Interviewer: The target is a CGCGG family rSAM-modified RiPP protein from Haloarcula.

Its sequence is: MSHPHEDVPPVTTEVHDNSWSANLETPAHAEDPDVVVEQAIDAVEKTTVGNHVNLVSHADHGHPETYLFDALAEAFGDSISLEYVQQCGCGGHVTRVHREA

The starting minibinder is: MWFYLAFVGRELDKFQDRYKELKRAGDERGLNRLRRDFAILKNAFEIFYKAVMADGKVERAVKIESLKLHLNLQDFFEKINQ

Designer: Every structure and binding outcome here is a prediction, with no experimental measurement behind it.

Interviewer: What does R60G, in the binder's third helix, do?

Designer: Predicted binding is reduced. R60 forms a salt bridge with target E25 and a hydrogen bond to the backbone of target C90. Glycine has no side chain to reach either, which probably explains the loss. The starting design remains the template, the best design so far, on which each variant is built.

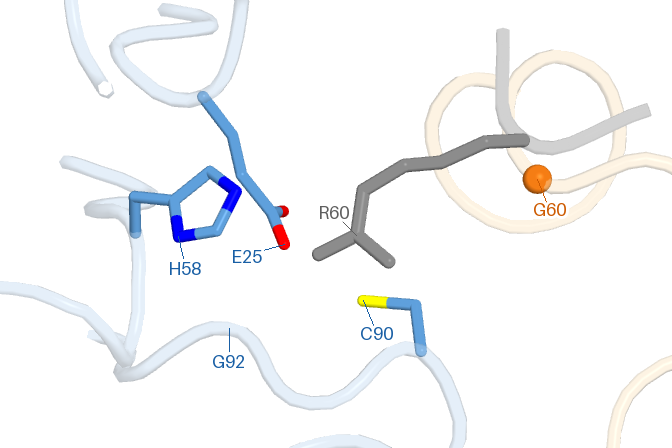
R60G near target E25 and C90, with the old side chain in gray, the new residue in orange and target residues in blue. In every panel, a dashed line is a polar contact in that particular model; the discussion ignores those that don't recur across predictions.

Interviewer: And K68L, further along that helix?

Designer: The modelled interface improves, and this becomes the template. Leucine keeps lysine's contacts with target S21 and N23 and adds V56. A nonpolar side chain seems to suit that valine better than a charged one, and the gain comes despite binder K20 losing its hydrogen bonds to target D17 and N18.

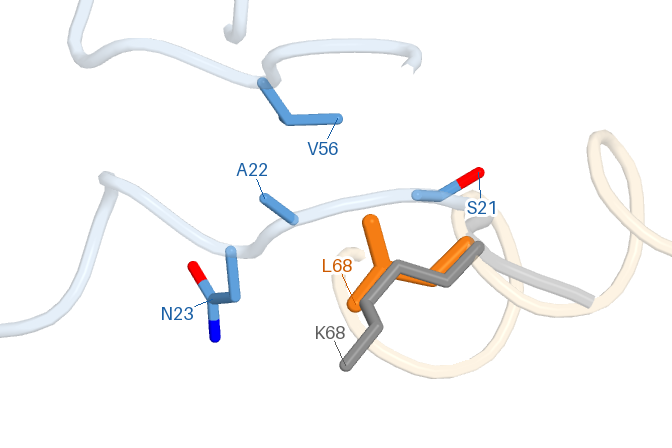
K68L beside target S21, A22, N23 and V56.

Interviewer: How does N72S fare?

Designer: It ranks lower, so N72 stays. From the third helix, the asparagine hydrogen-bonds to both the backbone and the side chain of target S21. Serine is also polar, but it only grazes target W20 and S21 and is probably too short to span the gap.

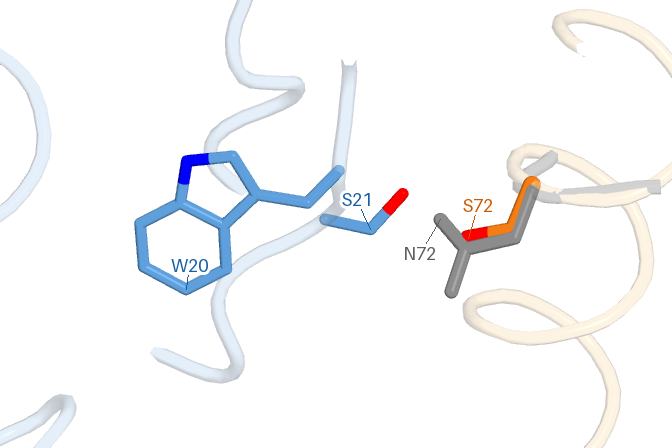
N72S next to target W20 and S21.

Interviewer: What about D75K, a turn further on?

Designer: Predicted binding is greatly reduced, and the swap is dropped. D75 hydrogen-bonds to target H52 and N54 and forms a salt bridge with target R96. With lysine, the binder cannot be placed reliably. A long, positive side chain near R96 may be repelled, although there are no dependable new contacts to confirm that.

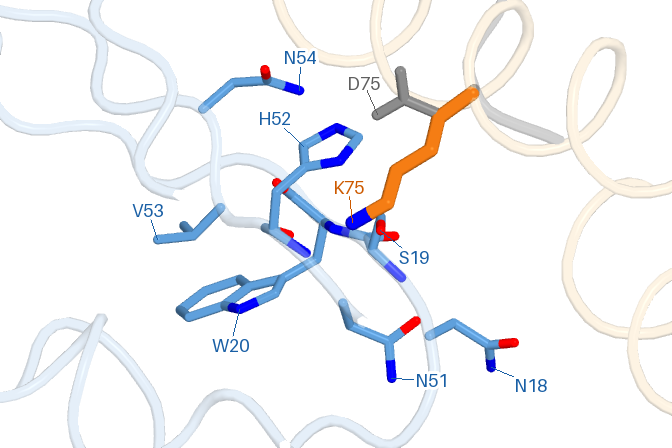
D75K laid onto the earlier design's pose, near target S19, H52 and N54.

Interviewer: What happens with L67I?

Designer: The modelled interface deteriorates, so the template keeps leucine. L67, in the third helix, rests against target V56 and C88, whereas isoleucine meets C88 and C90. Binder L71 also loses target N54, and binder N72 loses its bond to the backbone of target S21. Branching closer to the backbone may change how the helix sits, and new hydrogen bonds from the first helix do not compensate.

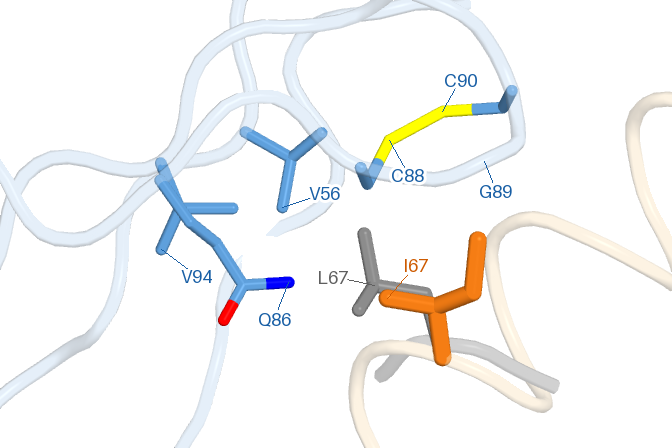
L67I among target V56, C88 and C90.

Interviewer: And L67H+L71Y?

Designer: This pair is predicted to be deleterious and is not kept. H67 retains target C88 but loses V56. One turn along, Y71 keeps leucine's contacts with target N54 and V94 and adds V85. More polar rings may fit this largely nonpolar patch less well than leucines, but the effects of the two swaps cannot be separated.

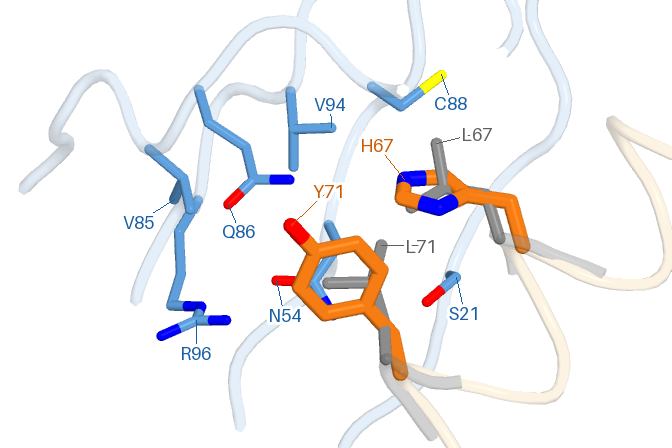
L67H+L71Y with target N54, V85, C88 and V94.

Interviewer: What does A54K do in the second helix?

Designer: Predicted binding is essentially unchanged. Neither alanine nor lysine makes lasting contact with the target from here, which is probably why the added length and charge matter little. The template keeps A54.

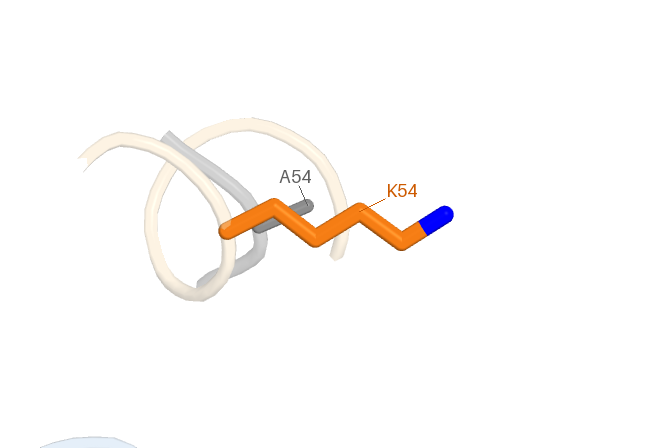
A54K, with no target residue close enough to be drawn.

Interviewer: How about L71S?

Designer: It ranks far lower, and L71 stays. The leucine lies against N54 and V94 on the target's strands, and with serine there is no trustworthy bound arrangement. I infer that the interface depends on nonpolar bulk here, which a small hydroxyl side chain cannot supply.

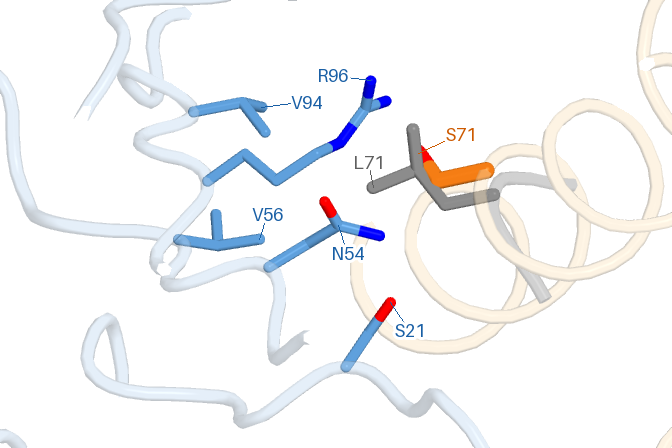
L71S near target N54, V56 and V94.

Interviewer: What comes of L68M+N72D?

Designer: Predicted binding is improved, and both swaps enter the template. M68 keeps target S21, N23 and V56 and also reaches A22. D72 preserves asparagine's hydrogen bonds to target S21 and adds contact with W20, while binder K20 regains its hydrogen bonds to target D17 and N18. Flexible methionine may follow the strand more closely, and aspartate is a good acceptor with asparagine's reach, but neither can be credited alone.

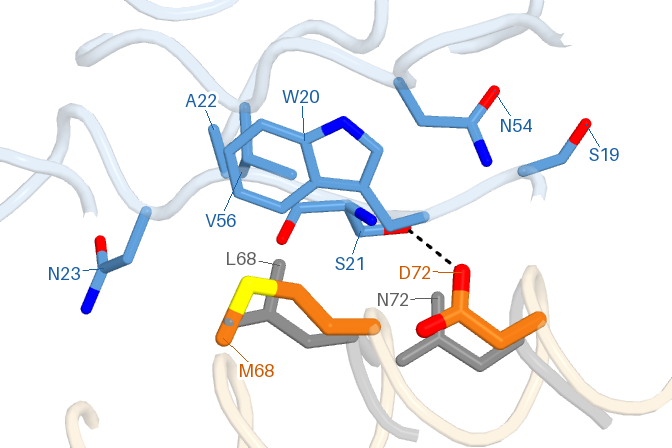
L68M+N72D along target W20, S21, A22, N23 and V56.

Interviewer: And D72M?

Designer: The modelled interface deteriorates sharply, so D72 is retained. Methionine still touches target W20 and S21, but the hydrogen bonds to S21 disappear. Filling the space is apparently not enough: this site seems to need a polar group that reaches the serine.

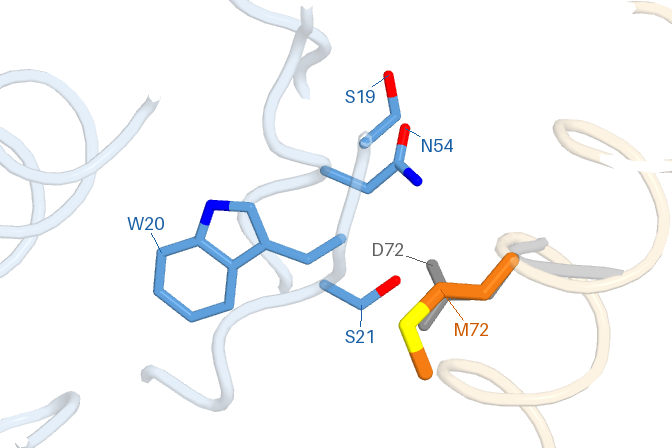
D72M beside target W20 and S21.

Interviewer: Where does Q16Y+D75E rank?

Designer: Lower than the template, which stays as it is. In the first helix, Y16 keeps glutamine's contact with target N18 and adds a hydrogen bond to the backbone of target S19. E75 reproduces aspartate's interactions with target H52, N54 and R96. The contacts do not explain the decline, and either of the larger side chains could be responsible.

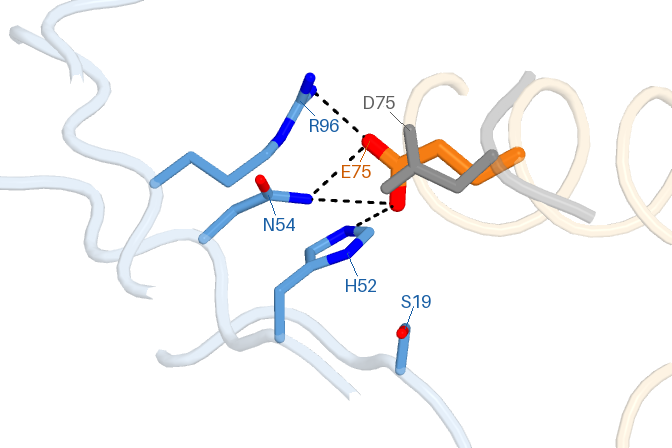
D75E with target S19, H52, N54 and R96.

Interviewer: What is the effect of M68H+D72I?

Designer: It is predicted to be strongly deleterious, and neither swap is kept. H68 meets the same target residues as methionine and adds a hydrogen bond to S21. I72 touches target W20 but cannot make aspartate's hydrogen bonds to S21. That resembles the loss with D72M, though the histidine may contribute too.

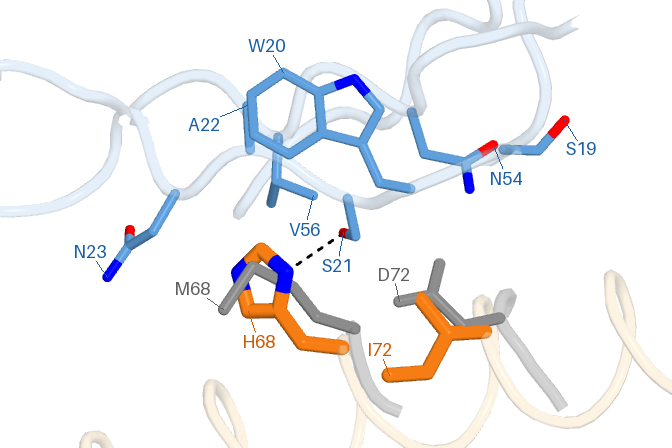
M68H+D72I near target W20, S21, A22, N23 and V56.

Interviewer: What about K20R, in the first helix?

Designer: Predicted binding is reduced, so lysine stays. K20 forms a salt bridge with target D17 and hydrogen-bonds to its backbone and to target N18. Arginine keeps only the backbone bond. Its charge is the same, so its broader tip probably fits this target loop less well.

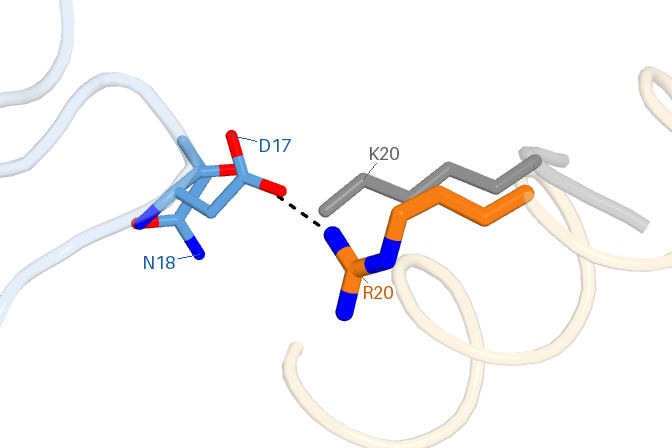
K20R beside target D17 and N18.

Interviewer: And M68H by itself?

Designer: That ranks far lower, and M68 remains. Histidine still contacts target S21, A22, N23 and V56, so the local partners alone do not explain it. Further away, binder Q16 loses target N18, and binder K20 loses its salt bridge and backbone bond to target D17. A rigid, polar ring may seat the binder differently from a pliable, nonpolar chain.

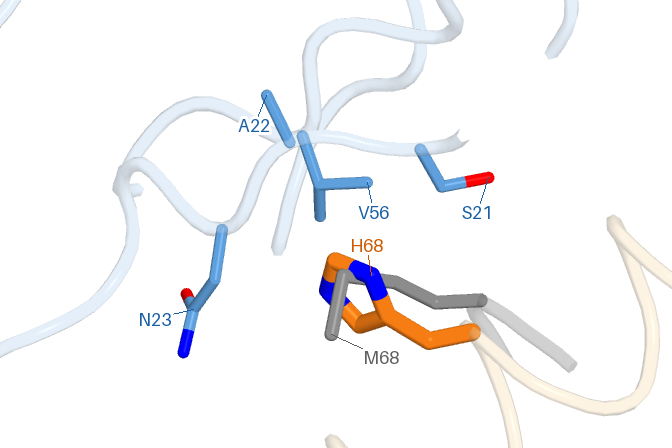
M68H against target S21, A22, N23 and V56.

Interviewer: How does R60N+M68N do?

Designer: Predicted binding is reduced by a wide margin, and the template is unchanged. The variant has no reliable placement on the target. It removes both the charge that pairs with target E25 and the nonpolar chain lying across target S21, A22, N23 and V56. Short, neutral, polar asparagine probably replaces neither, but I cannot divide the loss between them.

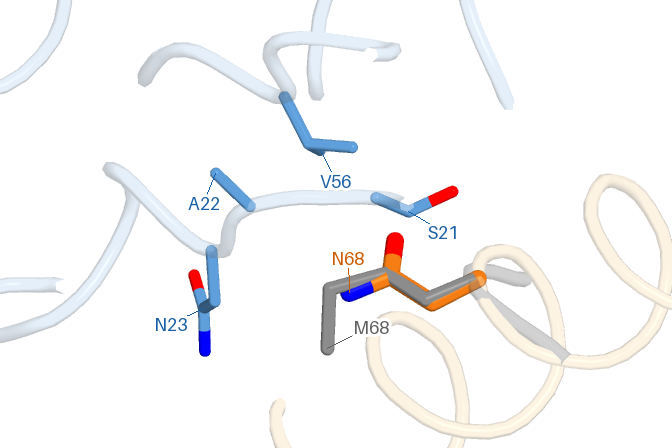
M68N near target S21, A22, N23 and V56.

Interviewer: What about E65D+M68S?

Designer: The modelled interface deteriorates severely, so both are discarded. Binder position 65, in the third helix, only brushes target N23 with either acid. S68 makes a backbone hydrogen bond with target S21 but gives up methionine's packing, including that against target V56. The lost packing is the likelier cause, although this pair does not isolate it.

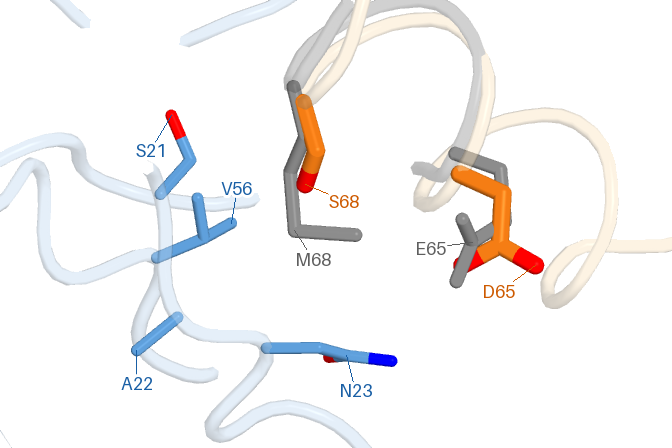
E65D+M68S with target S21, A22, N23 and V56.

Interviewer: And M53D+K79Y?

Designer: The variant ranks lower and is set aside. M53, in the second helix, lies against target C88, G89 and C90, and aspartate trades that for a hydrogen bond to the G89 backbone. Near the end of the third helix, K79 skims target N51, while tyrosine finds no stable partner. Binder Y49 gains a hydrogen bond to target Q86, but binder Q16 and K20 lose contacts with target N18. Putting a charge in place of nonpolar cover may be costly, though K79Y could share the blame.

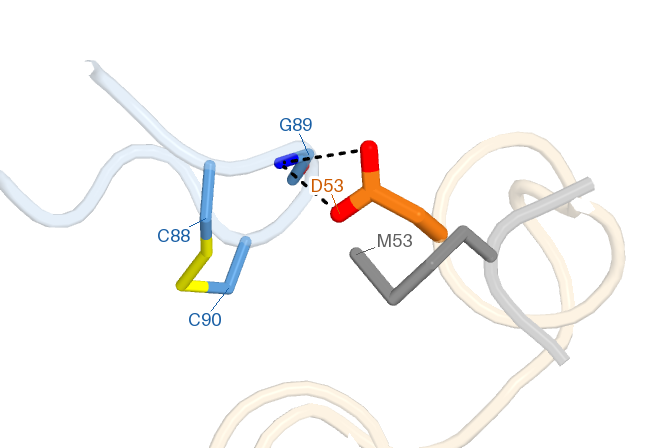
M53D beside target C88, G89 and C90.

Interviewer: What does R60K do?

Designer: It is predicted to be about neutral, and the template keeps R60. Lysine preserves the salt bridge with target E25 but loses the hydrogen bond to the backbone of target C90. Taken with R60G, this suggests that a positive charge reaching E25 matters more than that backbone bond.

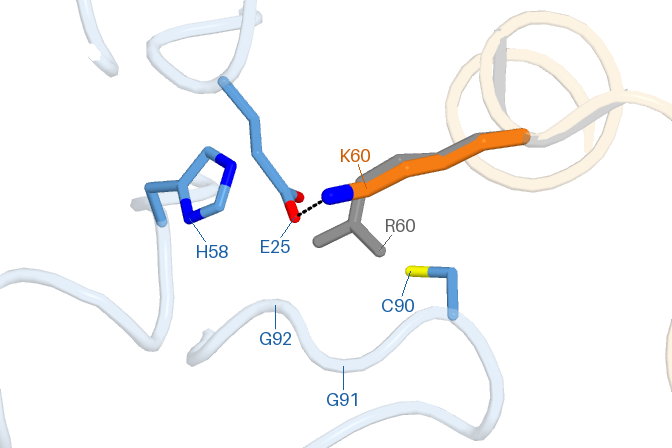
R60K near target E25, H58 and C90.

Interviewer: How does D75H fare?

Designer: It ranks higher and becomes the template. Histidine stays against target H52 and gains packing and a hydrogen bond with target S19. It gives up aspartate's hydrogen bonds to target H52 and N54 and the salt bridge with R96, and binder D72 loses its bond to the backbone of target S21. The contacts do not make the gain obvious. Perhaps a compact, mostly neutral ring fits well by S19 and H52 without bringing lysine's full charge near R96.

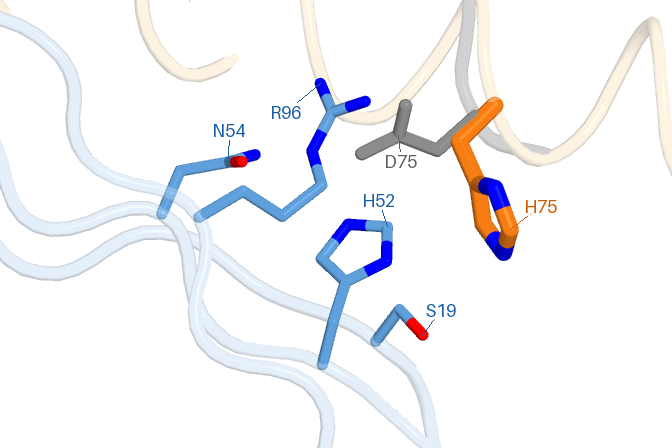
D75H among target S19, H52, N54 and R96.

Interviewer: Which design is best overall?

Designer: The one carrying K68M+N72D+D75H relative to the start. It ranks far higher than the starting design, and its interface is predicted with confidence.

Its sequence is: MWFYLAFVGRELDKFQDRYKELKRAGDERGLNRLRRDFAILKNAFEIFYKAVMADGKVERAVKIESLMLHLDLQHFFEKINQ

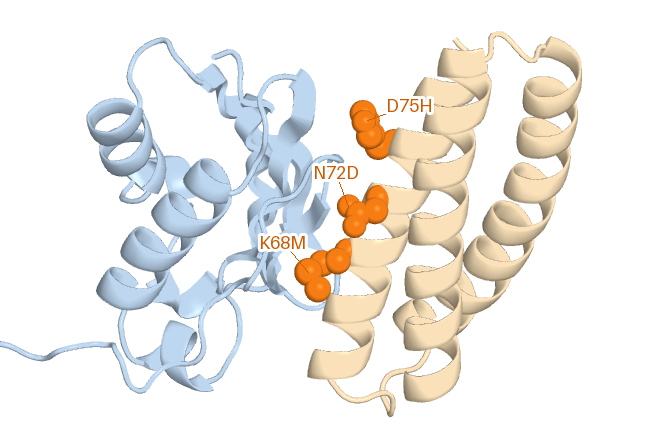
The whole final complex, with the target in pale blue, the binder in pale orange and the side chains changed by K68M+N72D+D75H as orange spheres.

Interviewer: What does this target want from a binder?

Designer: The predictions favor a helix with a nonpolar face laid across the target's strands. Binder I64 and M68 cover target V56, with M68 extending along target S21 to N23. Binder L67 meets target C88, and binder L71 meets target N54 and V94. Leucine is preferred at 67 and 71 among the residues tried. At 68, leucine ranks above lysine, and methionine does better still when paired with D72.

Around that face, they favor polar groups with suitable reach. Binder position 72 needs aspartate or asparagine to hydrogen-bond to target S21, and position 75 does best with histidine against target S19 and H52. Arginine or lysine at binder position 60 pairs with target E25. Binder K20 and Q16 engage the target loop at D17 and N18, while binder M53 and K63 rest against target C90.

The predictions argue against serine at 71, histidine at 68, serine or a nonpolar side chain at 72, lysine at 75 and removing the charge at 60. Small polar residues at 68 also look unfavorable, though they appear only in paired swaps. Even the conservative L67I and K20R reduce predicted binding, so shape appears to matter here as well as chemical class.